# Shaping a nanobody against the HigB-1 toxin

The target was the bacterial toxin HigB-1: MRFVIVSKKSLALYTELKGAERYPPGIVDAFFDAIAMIDAIQDDKELLAFRGYHFEKLKGKLKAFHSLRLNKQYRLLVKLLEDGEGKYFEIADIDDYH

The starting nanobody was: QVQLVESGGGSVQAGGSLRLSCAASGSISSFVKVAWFRQAPGKGREGVAVIAGATTYADAVKGRFTISQDNAKNTLYLQMNSLKPEDTAMYYCAASKVFYPYSDPFDPSHFDYWGQGTQVTVSS

The site took in a strand near the target's N-terminus (Phe3, Val4, Ile5), the loop after it (Val6, Ser7), and a helix bearing Lys8, Leu11, Ala12, Tyr14, Thr15 and Glu16, followed by Lys18 in a loop. Helical Asp39 and the strand residues Tyr88 and Glu90 completed it.

Every structure and outcome here is a model's prediction, plausible but untested by experiment. Numbering runs sequentially along each chain rather than by an antibody scheme. All swaps were in the nanobody, each variant being built on the baseline, the best design up to that point. The starting design could not be placed on the target with confidence.

## 1. Phe31Leu/Phe99Trp/Tyr102Ala

Against the target, Phe31Leu/Phe99Trp/Tyr102Ala made for a worse predicted binder. It removed an aromatic ring from CDR1, enlarged one in CDR3 and cut another back to a methyl group. Neither design settled reliably on the target, so no contacts explained the decline, and no single swap could be blamed. The starting design remained the baseline.

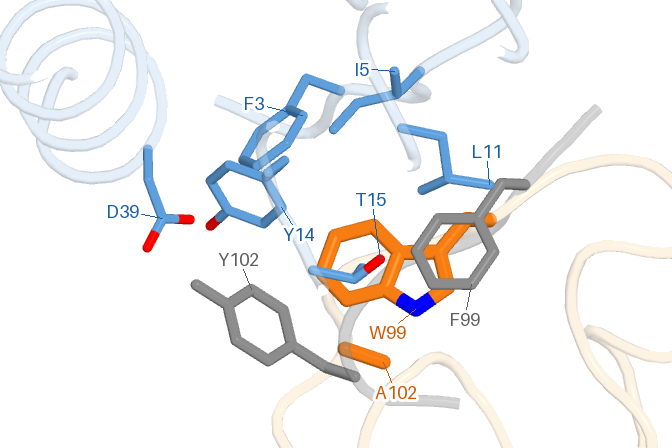
Phe99Trp and Tyr102Ala near target Phe3, Ile5, Leu11, Tyr14, Thr15 and Asp39, with old side chains gray, new ones orange and target residues blue. In every panel, a dashed line is a polar contact in that particular model; only those that persist from model to model count as bonds in the text.

## 2. Tyr102His

With Tyr102His in place, predicted binding rose. The nanobody now took up a credible position, with His102 in CDR3 hydrogen-bonded to target Asp39. Histidine is shorter than tyrosine and can donate a hydrogen bond from either ring nitrogen, so it probably met the carboxylate at a more suitable distance. This became the baseline.

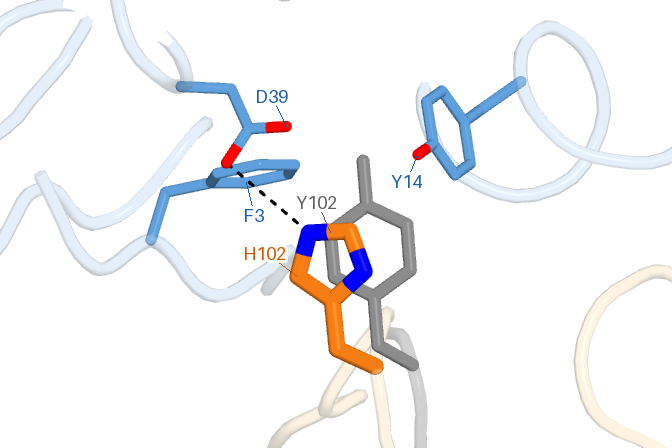
Tyr102His with target Phe3, Tyr14 and Asp39.

## 3. Ala54Tyr/Phe99Met/Tyr100Val

In silico, the Ala54Tyr/Phe99Met/Tyr100Val variant's affinity fell far below the baseline's. Ala54 in CDR2 had rested against target Glu16 and made a backbone hydrogen bond to Thr15. In CDR3, Phe99 had paired its backbone with that of target Ile5 while contacting Ile5, Leu11 and Tyr14, and Tyr100 had lain against Val4.

The variant had no dependable binding mode. Crowding at 54 or the loss of either CDR3 ring could have been responsible, and none of the swaps was kept.

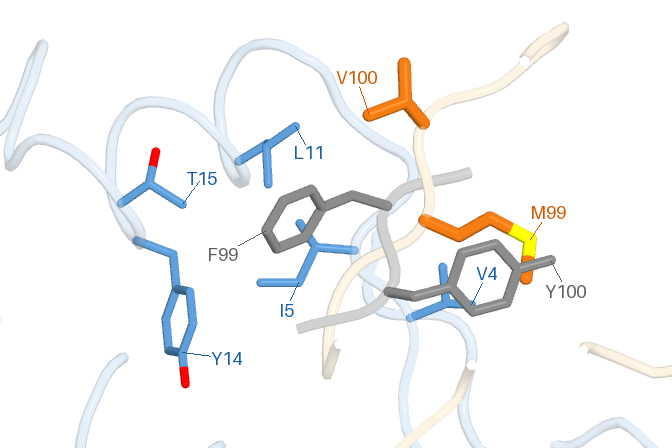
Phe99Met and Tyr100Val with target Val4, Ile5, Leu11, Tyr14 and Thr15.

## 4. Val98Lys

Here is what Val98Lys did to this binder: it raised the predicted affinity. Val98 in CDR3 had touched target Val4, and lysine preserved that contact while adding a hydrogen bond to Tyr88. Its methylene chain can stand in for a hydrophobic side chain while its amine reaches polar groups farther away, which seemed to suit this spot. Lys98 joined His102 in the baseline.

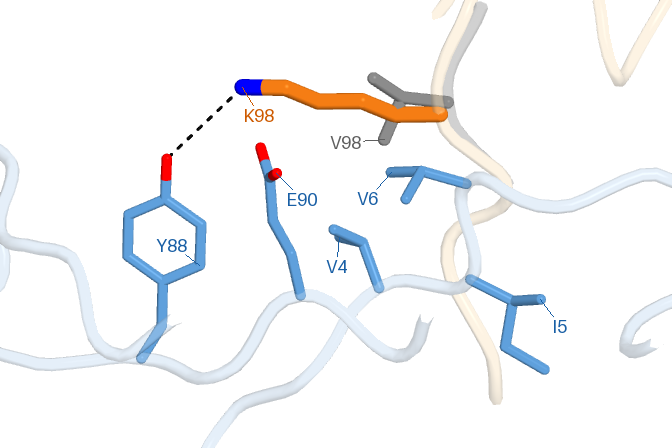
Val98Lys with target Val4, Ile5, Val6, Tyr88 and Glu90.

## 5. Pro101Trp

Checked in silico, Pro101Trp looked like a major downgrade. Pro101 in CDR3 had nestled against target Phe3, and with tryptophan there the model could no longer position the nanobody reliably. Proline offers a compact nonpolar surface and restrains the backbone, so the swap may have loosened the loop as well as crowding it. Proline stayed.

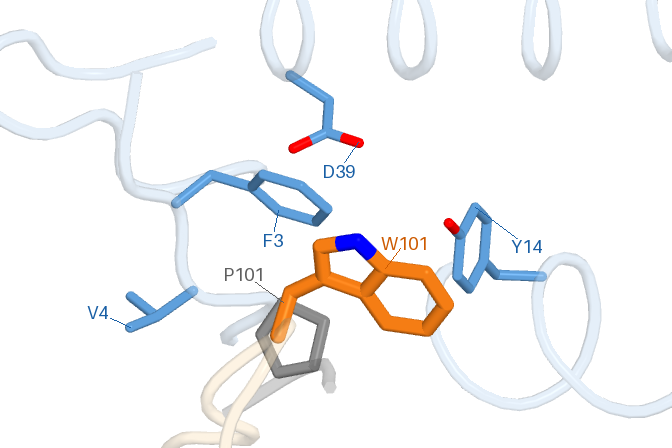
Pro101Trp with target Phe3, Val4, Tyr14 and Asp39.

## 6. Pro101Val

The Pro101Val variant was compared with the baseline, and its predicted binding was judged worse. Valine kept the contact with target Phe3 and also reached Ile5 and Tyr14. Elsewhere, binder Ser29 gained a backbone hydrogen bond to target Lys8 and binder Lys98 met target Val6, while binder Phe99 lost touch with Tyr14.

The added contacts did not explain a decline. Since both a large and a small hydrophobic replacement had fallen short, proline's hold on the loop conformation seemed the likelier asset. The baseline was unchanged.

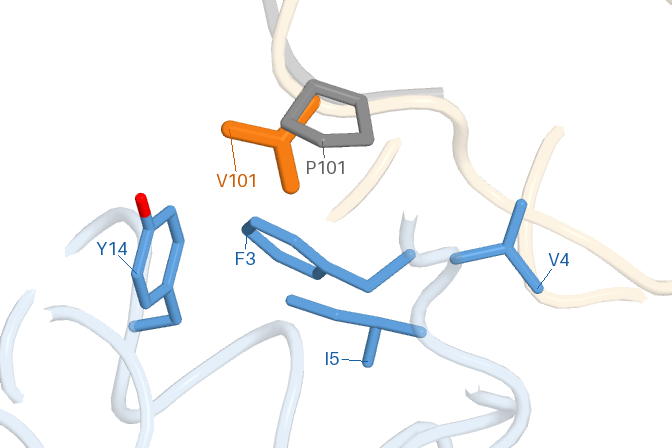
Pro101Val with target Phe3, Val4, Ile5 and Tyr14.

## 7. Gly53Ala/Lys97Tyr/Pro105Ile

Gly53Ala/Lys97Tyr/Pro105Ile made for a better binder in the model. Gly53 in CDR2 had only skimmed the target helix, whereas alanine sat against Leu11 and Ala12. In CDR3, Tyr97 grazed target Ile5 and Val6 just as lysine had, and position 105 made no lasting contact before or after. Binder Ser29 gained a backbone hydrogen bond to target Lys8, and binder Phe99 traded target Ile5 and Tyr14 for Thr15 in its packing.

A methyl group filling a small nonpolar gap was the most visible explanation, but the swaps were never separated. All three were carried forward.

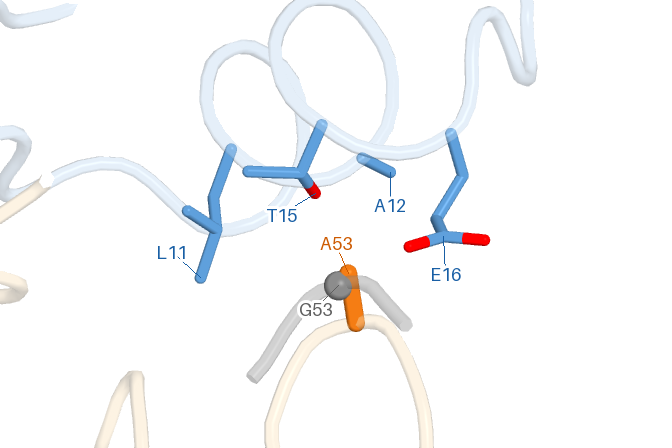
Gly53Ala with target Leu11, Ala12, Thr15 and Glu16.

## 8. Tyr97Phe/Lys98Asn

With Tyr97Phe/Lys98Asn in place, predicted binding fell steeply, and the docking became uncertain. Tyr97 had made only glancing contact, but Lys98 in this baseline touched target Val4, hydrogen-bonded to Tyr88 and formed a salt bridge with Glu90. Asparagine has neither lysine's reach nor its charge, making it the stronger suspect, although losing the hydroxyl at 97 could also have mattered. Both swaps were dropped.

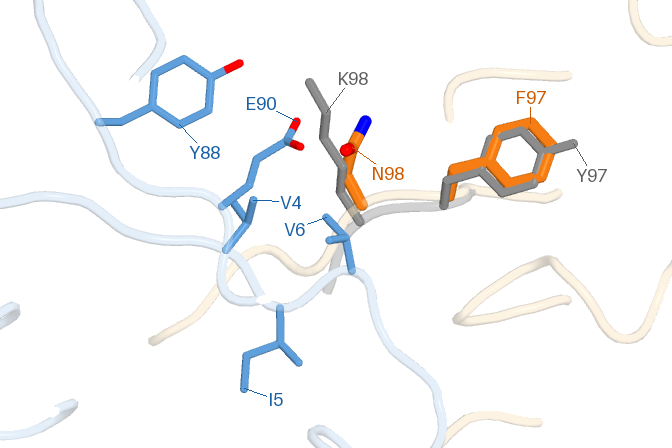
Lys98Asn and Tyr97Phe laid onto the earlier design's pose, with target Val4, Ile5, Val6, Tyr88 and Glu90.

## 9. Ser29Gln/Phe99Gln/His102Met

The computed affinity of Ser29Gln/Phe99Gln/His102Met dropped far below the baseline's, and no convincing complex emerged. The backbone hydrogen bond from Ser29 in CDR1 to target Lys8 might in principle have survived a new side chain. However, Gln99 put a polar amide where a ring had covered target Leu11 and Thr15, and Met102 could not replace histidine's hydrogen bond to Asp39. Either might have been costly, and the baseline stood.

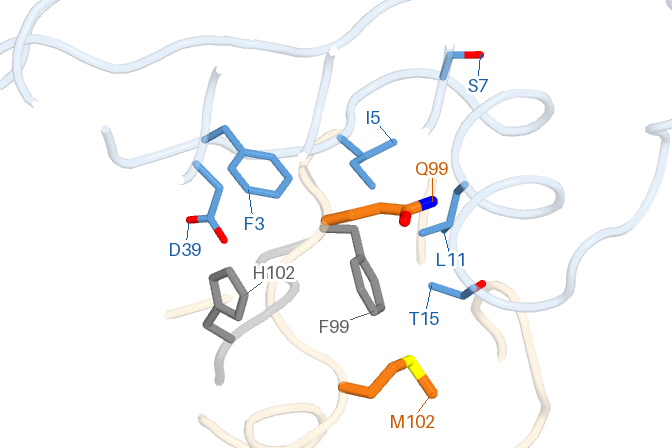
Phe99Gln and His102Met laid onto the earlier design's pose, with target Phe3, Ile5, Ser7, Leu11, Thr15 and Asp39.

## 10. Val32Ile/Phe99Tyr

Val32Ile/Phe99Tyr did this to the binder: it sharply lowered the predicted affinity. Val32 in CDR1 had fitted against target Val6 and Ser7, and Phe99 against Leu11 and Thr15. The swaps added only a methylene and a hydroxyl, yet the placement became unreliable. A snug fit at 32, or the cost of burying a hydroxyl near Leu11, might explain that. Neither was retained.

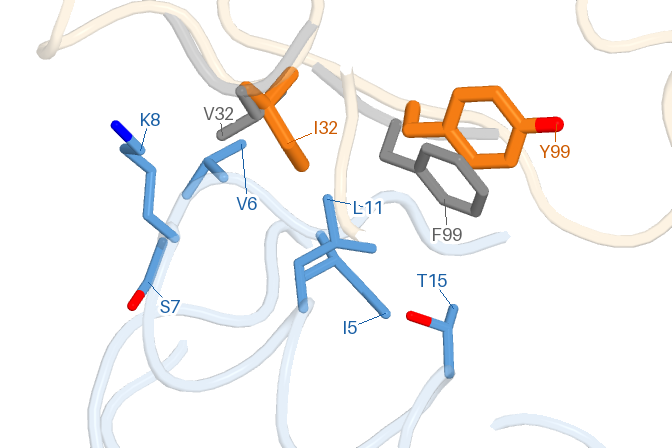
Val32Ile and Phe99Tyr laid onto the earlier design's pose, with target Ile5, Val6, Ser7, Lys8, Leu11 and Thr15.

## 11. Phe99Asn

On an in silico check, Phe99Asn looked like a severe downgrade. This swap isolated position 99, and it left no trustworthy binding mode. Asparagine has the backbone groups needed to pair with target Ile5, but its small polar side chain cannot cover Leu11 and Thr15 as a ring does. Backbone pairing alone was apparently insufficient, so Phe99 stayed.

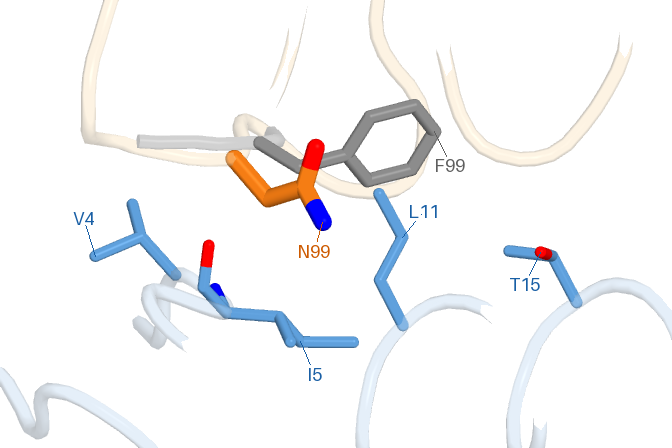
Phe99Asn laid onto the earlier design's pose, with target Val4, Ile5, Leu11 and Thr15.

## 12. Phe99Tyr/His102Gly

Set against the baseline, Phe99Tyr/His102Gly was judged far worse in predicted binding, and its position on the target was unresolved. Glycine removed the side chain that bonded to target Asp39 and probably made CDR3 more flexible. Tyrosine again brought a hydroxyl toward the patch around Leu11, though its share of the loss could not be separated out. The variant was discarded.

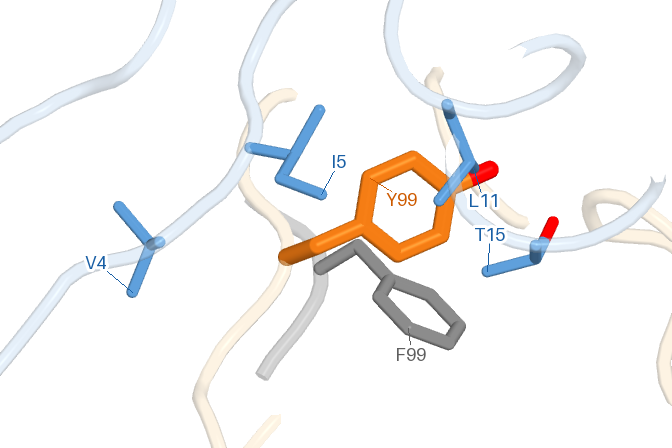
Phe99Tyr laid onto the earlier design's pose, with target Val4, Ile5, Leu11 and Thr15.

## 13. Ser29Arg/Tyr97Phe/Tyr100Phe

Against this target, Ser29Arg/Tyr97Phe/Tyr100Phe made for a much worse predicted binder, with no settled orientation. Arginine placed a positive charge where Ser29 had made its backbone hydrogen bond to target Lys8, so repulsion was plausible. The other swaps stripped hydroxyls from Tyr97, at the fringe of the interface, and Tyr100, next to target Val4. Neither hydroxyl had an evident partner on the target, but neither could be cleared. The baseline held.

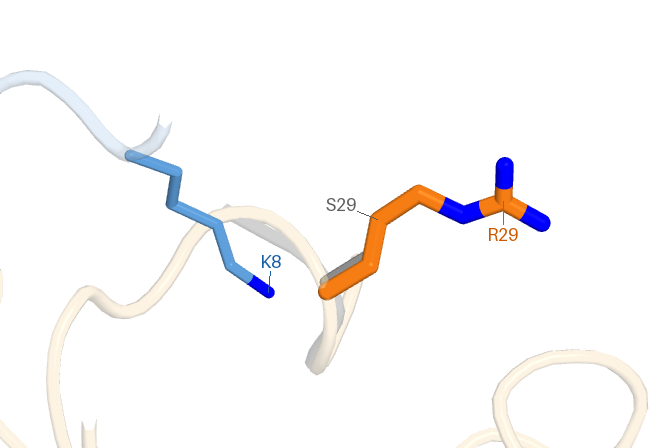
Ser29Arg with target Lys8.

## 14. Val32Met

With Val32Met in place, modelled binding fell a long way. The nanobody still docked, and methionine extended valine's contacts with target Val6 and Ser7 to Lys8 and Leu11. Binder Phe31 gained a backbone hydrogen bond to Lys8, while binder Ala53 lost contact with Ala12.

Those changes did not readily account for so large a drop. The longer, more flexible side chain may have nudged CDR2 away from its best fit on the helix. Val32 was kept.

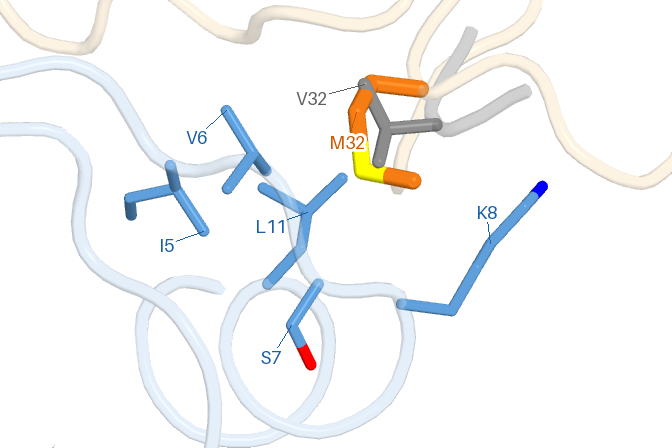
Val32Met with target Ile5, Val6, Ser7, Lys8 and Leu11.

## 15. Tyr97Met/Tyr100Arg/Pro101Lys

In silico, the affinity of Tyr97Met/Tyr100Arg/Pro101Lys declined drastically relative to the baseline. Tyr100 and Pro101 had covered target Val4 and Phe3, and both now became long, charged residues, while the peripheral position 97 lost its ring. The model found no secure fit. A mismatch with the nonpolar strand and the loss of proline's restraint were both reasonable explanations, and nothing was carried forward.

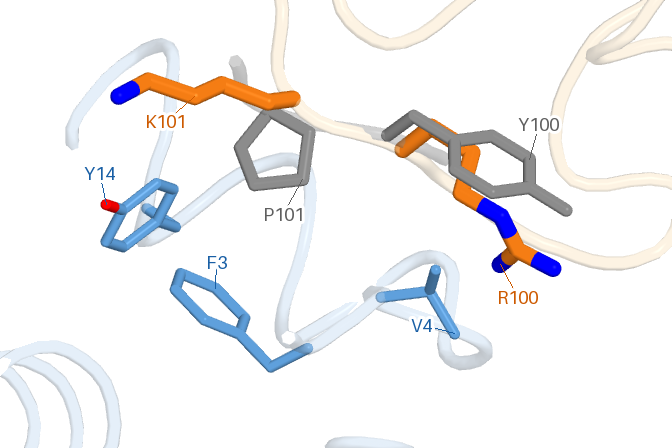
Tyr100Arg and Pro101Lys laid onto the earlier design's pose, with target Phe3, Val4 and Tyr14.

## 16. Tyr97Arg/Pro101Arg

Here is what Tyr97Arg/Pro101Arg did: it greatly lowered the predicted affinity and left the docking in doubt. One arginine replaced the ring that had brushed target Ile5 and Val6, and the other replaced the proline against Phe3. Any attraction to nearby target Asp39 evidently did not compensate. The result fitted the earlier preference for proline, though Arg97 may have contributed. The baseline remained.

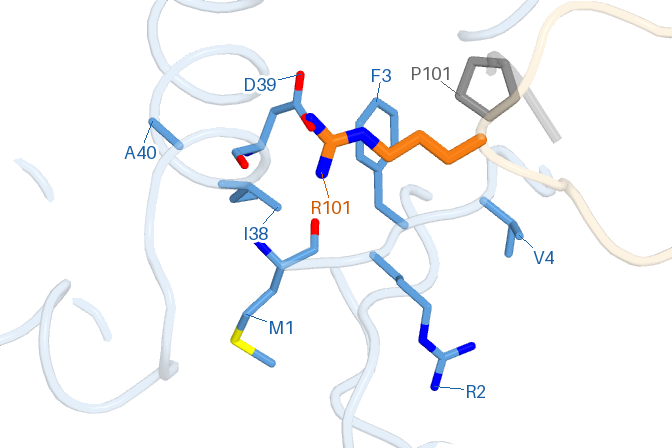
Pro101Arg laid onto the earlier design's pose, with target residues including Arg2, Phe3, Val4 and Asp39.

## 17. Phe31Ala

Checked in silico, Phe31Ala looked like a large step down. Phe31 in CDR1 had made only marginal contact with target Lys8, yet without its ring the nanobody could not be placed reliably. The interface contacts did not explain this. The ring may have supported CDR1 from within the nanobody, holding residues 29 and 32 in position. Phe31 was retained.

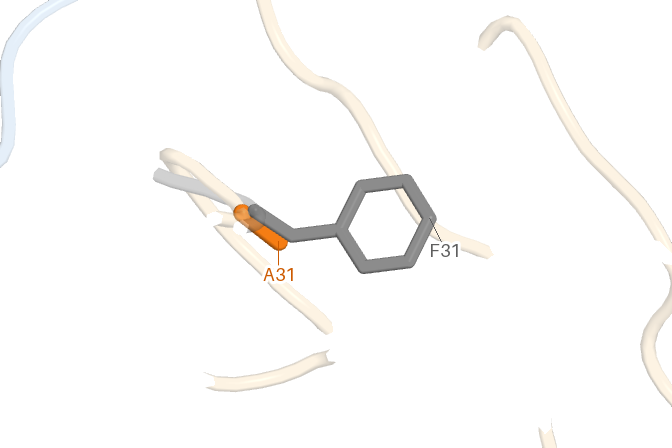
Phe31Ala laid onto the earlier design's pose, with no target residue close enough to be drawn.

## 18. Ser29Glu/Phe99Trp

The Ser29Glu/Phe99Trp variant was weighed against the baseline, and its predicted binding was judged better. Glu29 kept the backbone hydrogen bond to target Lys8 and brought a complementary charge nearby, though no salt bridge appeared. Trp99 kept the backbone pairing with target Ile5 and the contacts with Leu11 and Thr15, while also packing against Ile5 and Tyr14. Binder Lys98 lost its salt bridge to target Glu90.

The broader indole plausibly filled the space between strand and helix better, but the credit could not be divided. Trp99 had also appeared in the first variant, with different partners and before any stable placement existed. Both swaps entered the baseline.

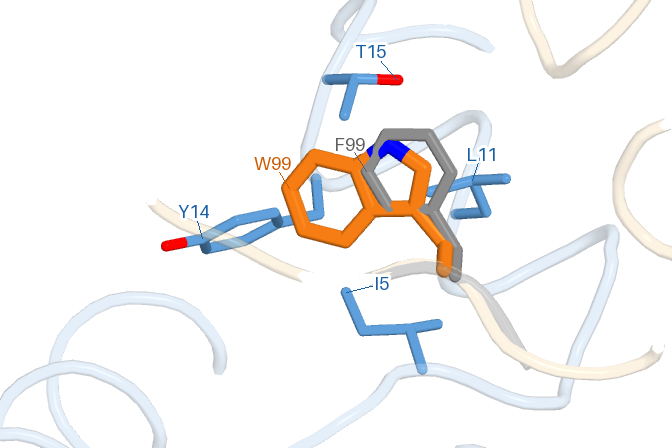
Phe99Trp with target Ile5, Leu11, Tyr14 and Thr15.

## 19. Val32Ile/Lys98Val/Trp99Tyr

Val32Ile/Lys98Val/Trp99Tyr made for a worse binder in the prediction. Ile32 touched target Ile5, Val6, Ser7 and Leu11, where valine had touched only Val6. Val98 kept target Val4 and added Val6 but gave up the hydrogen bond to Tyr88. Tyr99 preserved tryptophan's contacts except the one with Tyr14.

Ile32 and Tyr99 could therefore be accommodated here, unlike in variant 10. The lost contacts with Tyr88 and Tyr14 may have outweighed the extra packing, and the swaps were not adopted.

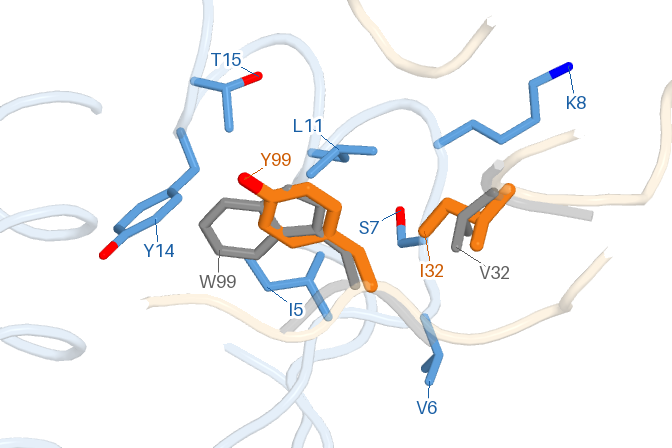
Trp99Tyr and Val32Ile with target Ile5, Val6, Ser7, Lys8, Leu11, Tyr14 and Thr15.

## The final design

The best design was variant 18, carrying Ser29Glu/Gly53Ala/Lys97Tyr/Val98Lys/Phe99Trp/Tyr102His/Pro105Ile. It had a confidently modelled interface and was predicted to bind far better than the starting nanobody.

Its sequence was: QVQLVESGGGSVQAGGSLRLSCAASGSIESFVKVAWFRQAPGKGREGVAVIAAATTYADAVKGRFTISQDNAKNTLYLQMNSLKPEDTAMYYCAASYKWYPHSDIFDPSHFDYWGQGTQVTVSS

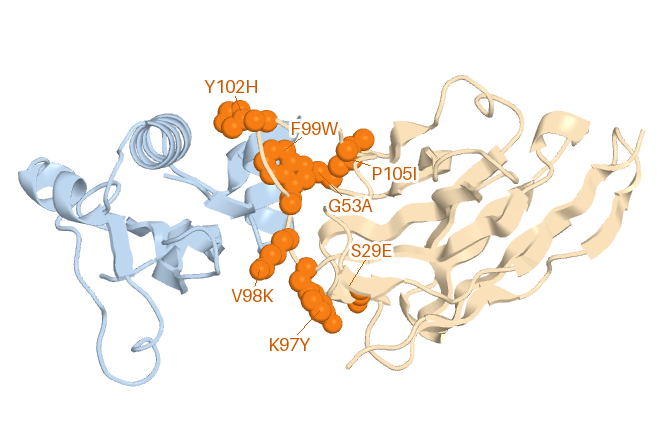
The whole final complex, with the target pale blue, the binder pale orange and side chains that differ from the start as orange spheres.

## What this target wants from a binder

The predictions favored an interface carried by CDR3 residues 98 to 102, running along the target's N-terminal strand. Position 99 called for a large, mostly nonpolar aromatic, with tryptophan in the best design, pairing its backbone with target Ile5 and covering Ile5, Leu11, Tyr14 and Thr15. Lysine at 98 combined packing against target Val4 with a hydrogen bond to Tyr88, and histidine at 102 supplied a partner for Asp39. Between them, Tyr100 lay against target Val4 and Pro101 against Phe3.

Around that core, the model favored compact side chains: Val32 at target Val6, Ala53 at Leu11 and Ala12, and Ala54 at Glu16. Backbone hydrogen bonds linked binder Glu29 to target Lys8 and binder Ala53 to target Lys18. Phe31 was worth keeping despite its scant contact.

The predictions argued against small polar residues at 99, replacing Pro101, lengthening Val32 and, less certainly, positive charge at 29. They also warned against adding contacts for their own sake, since Val101 and Met32 each touched more of the target and each lowered the predicted affinity.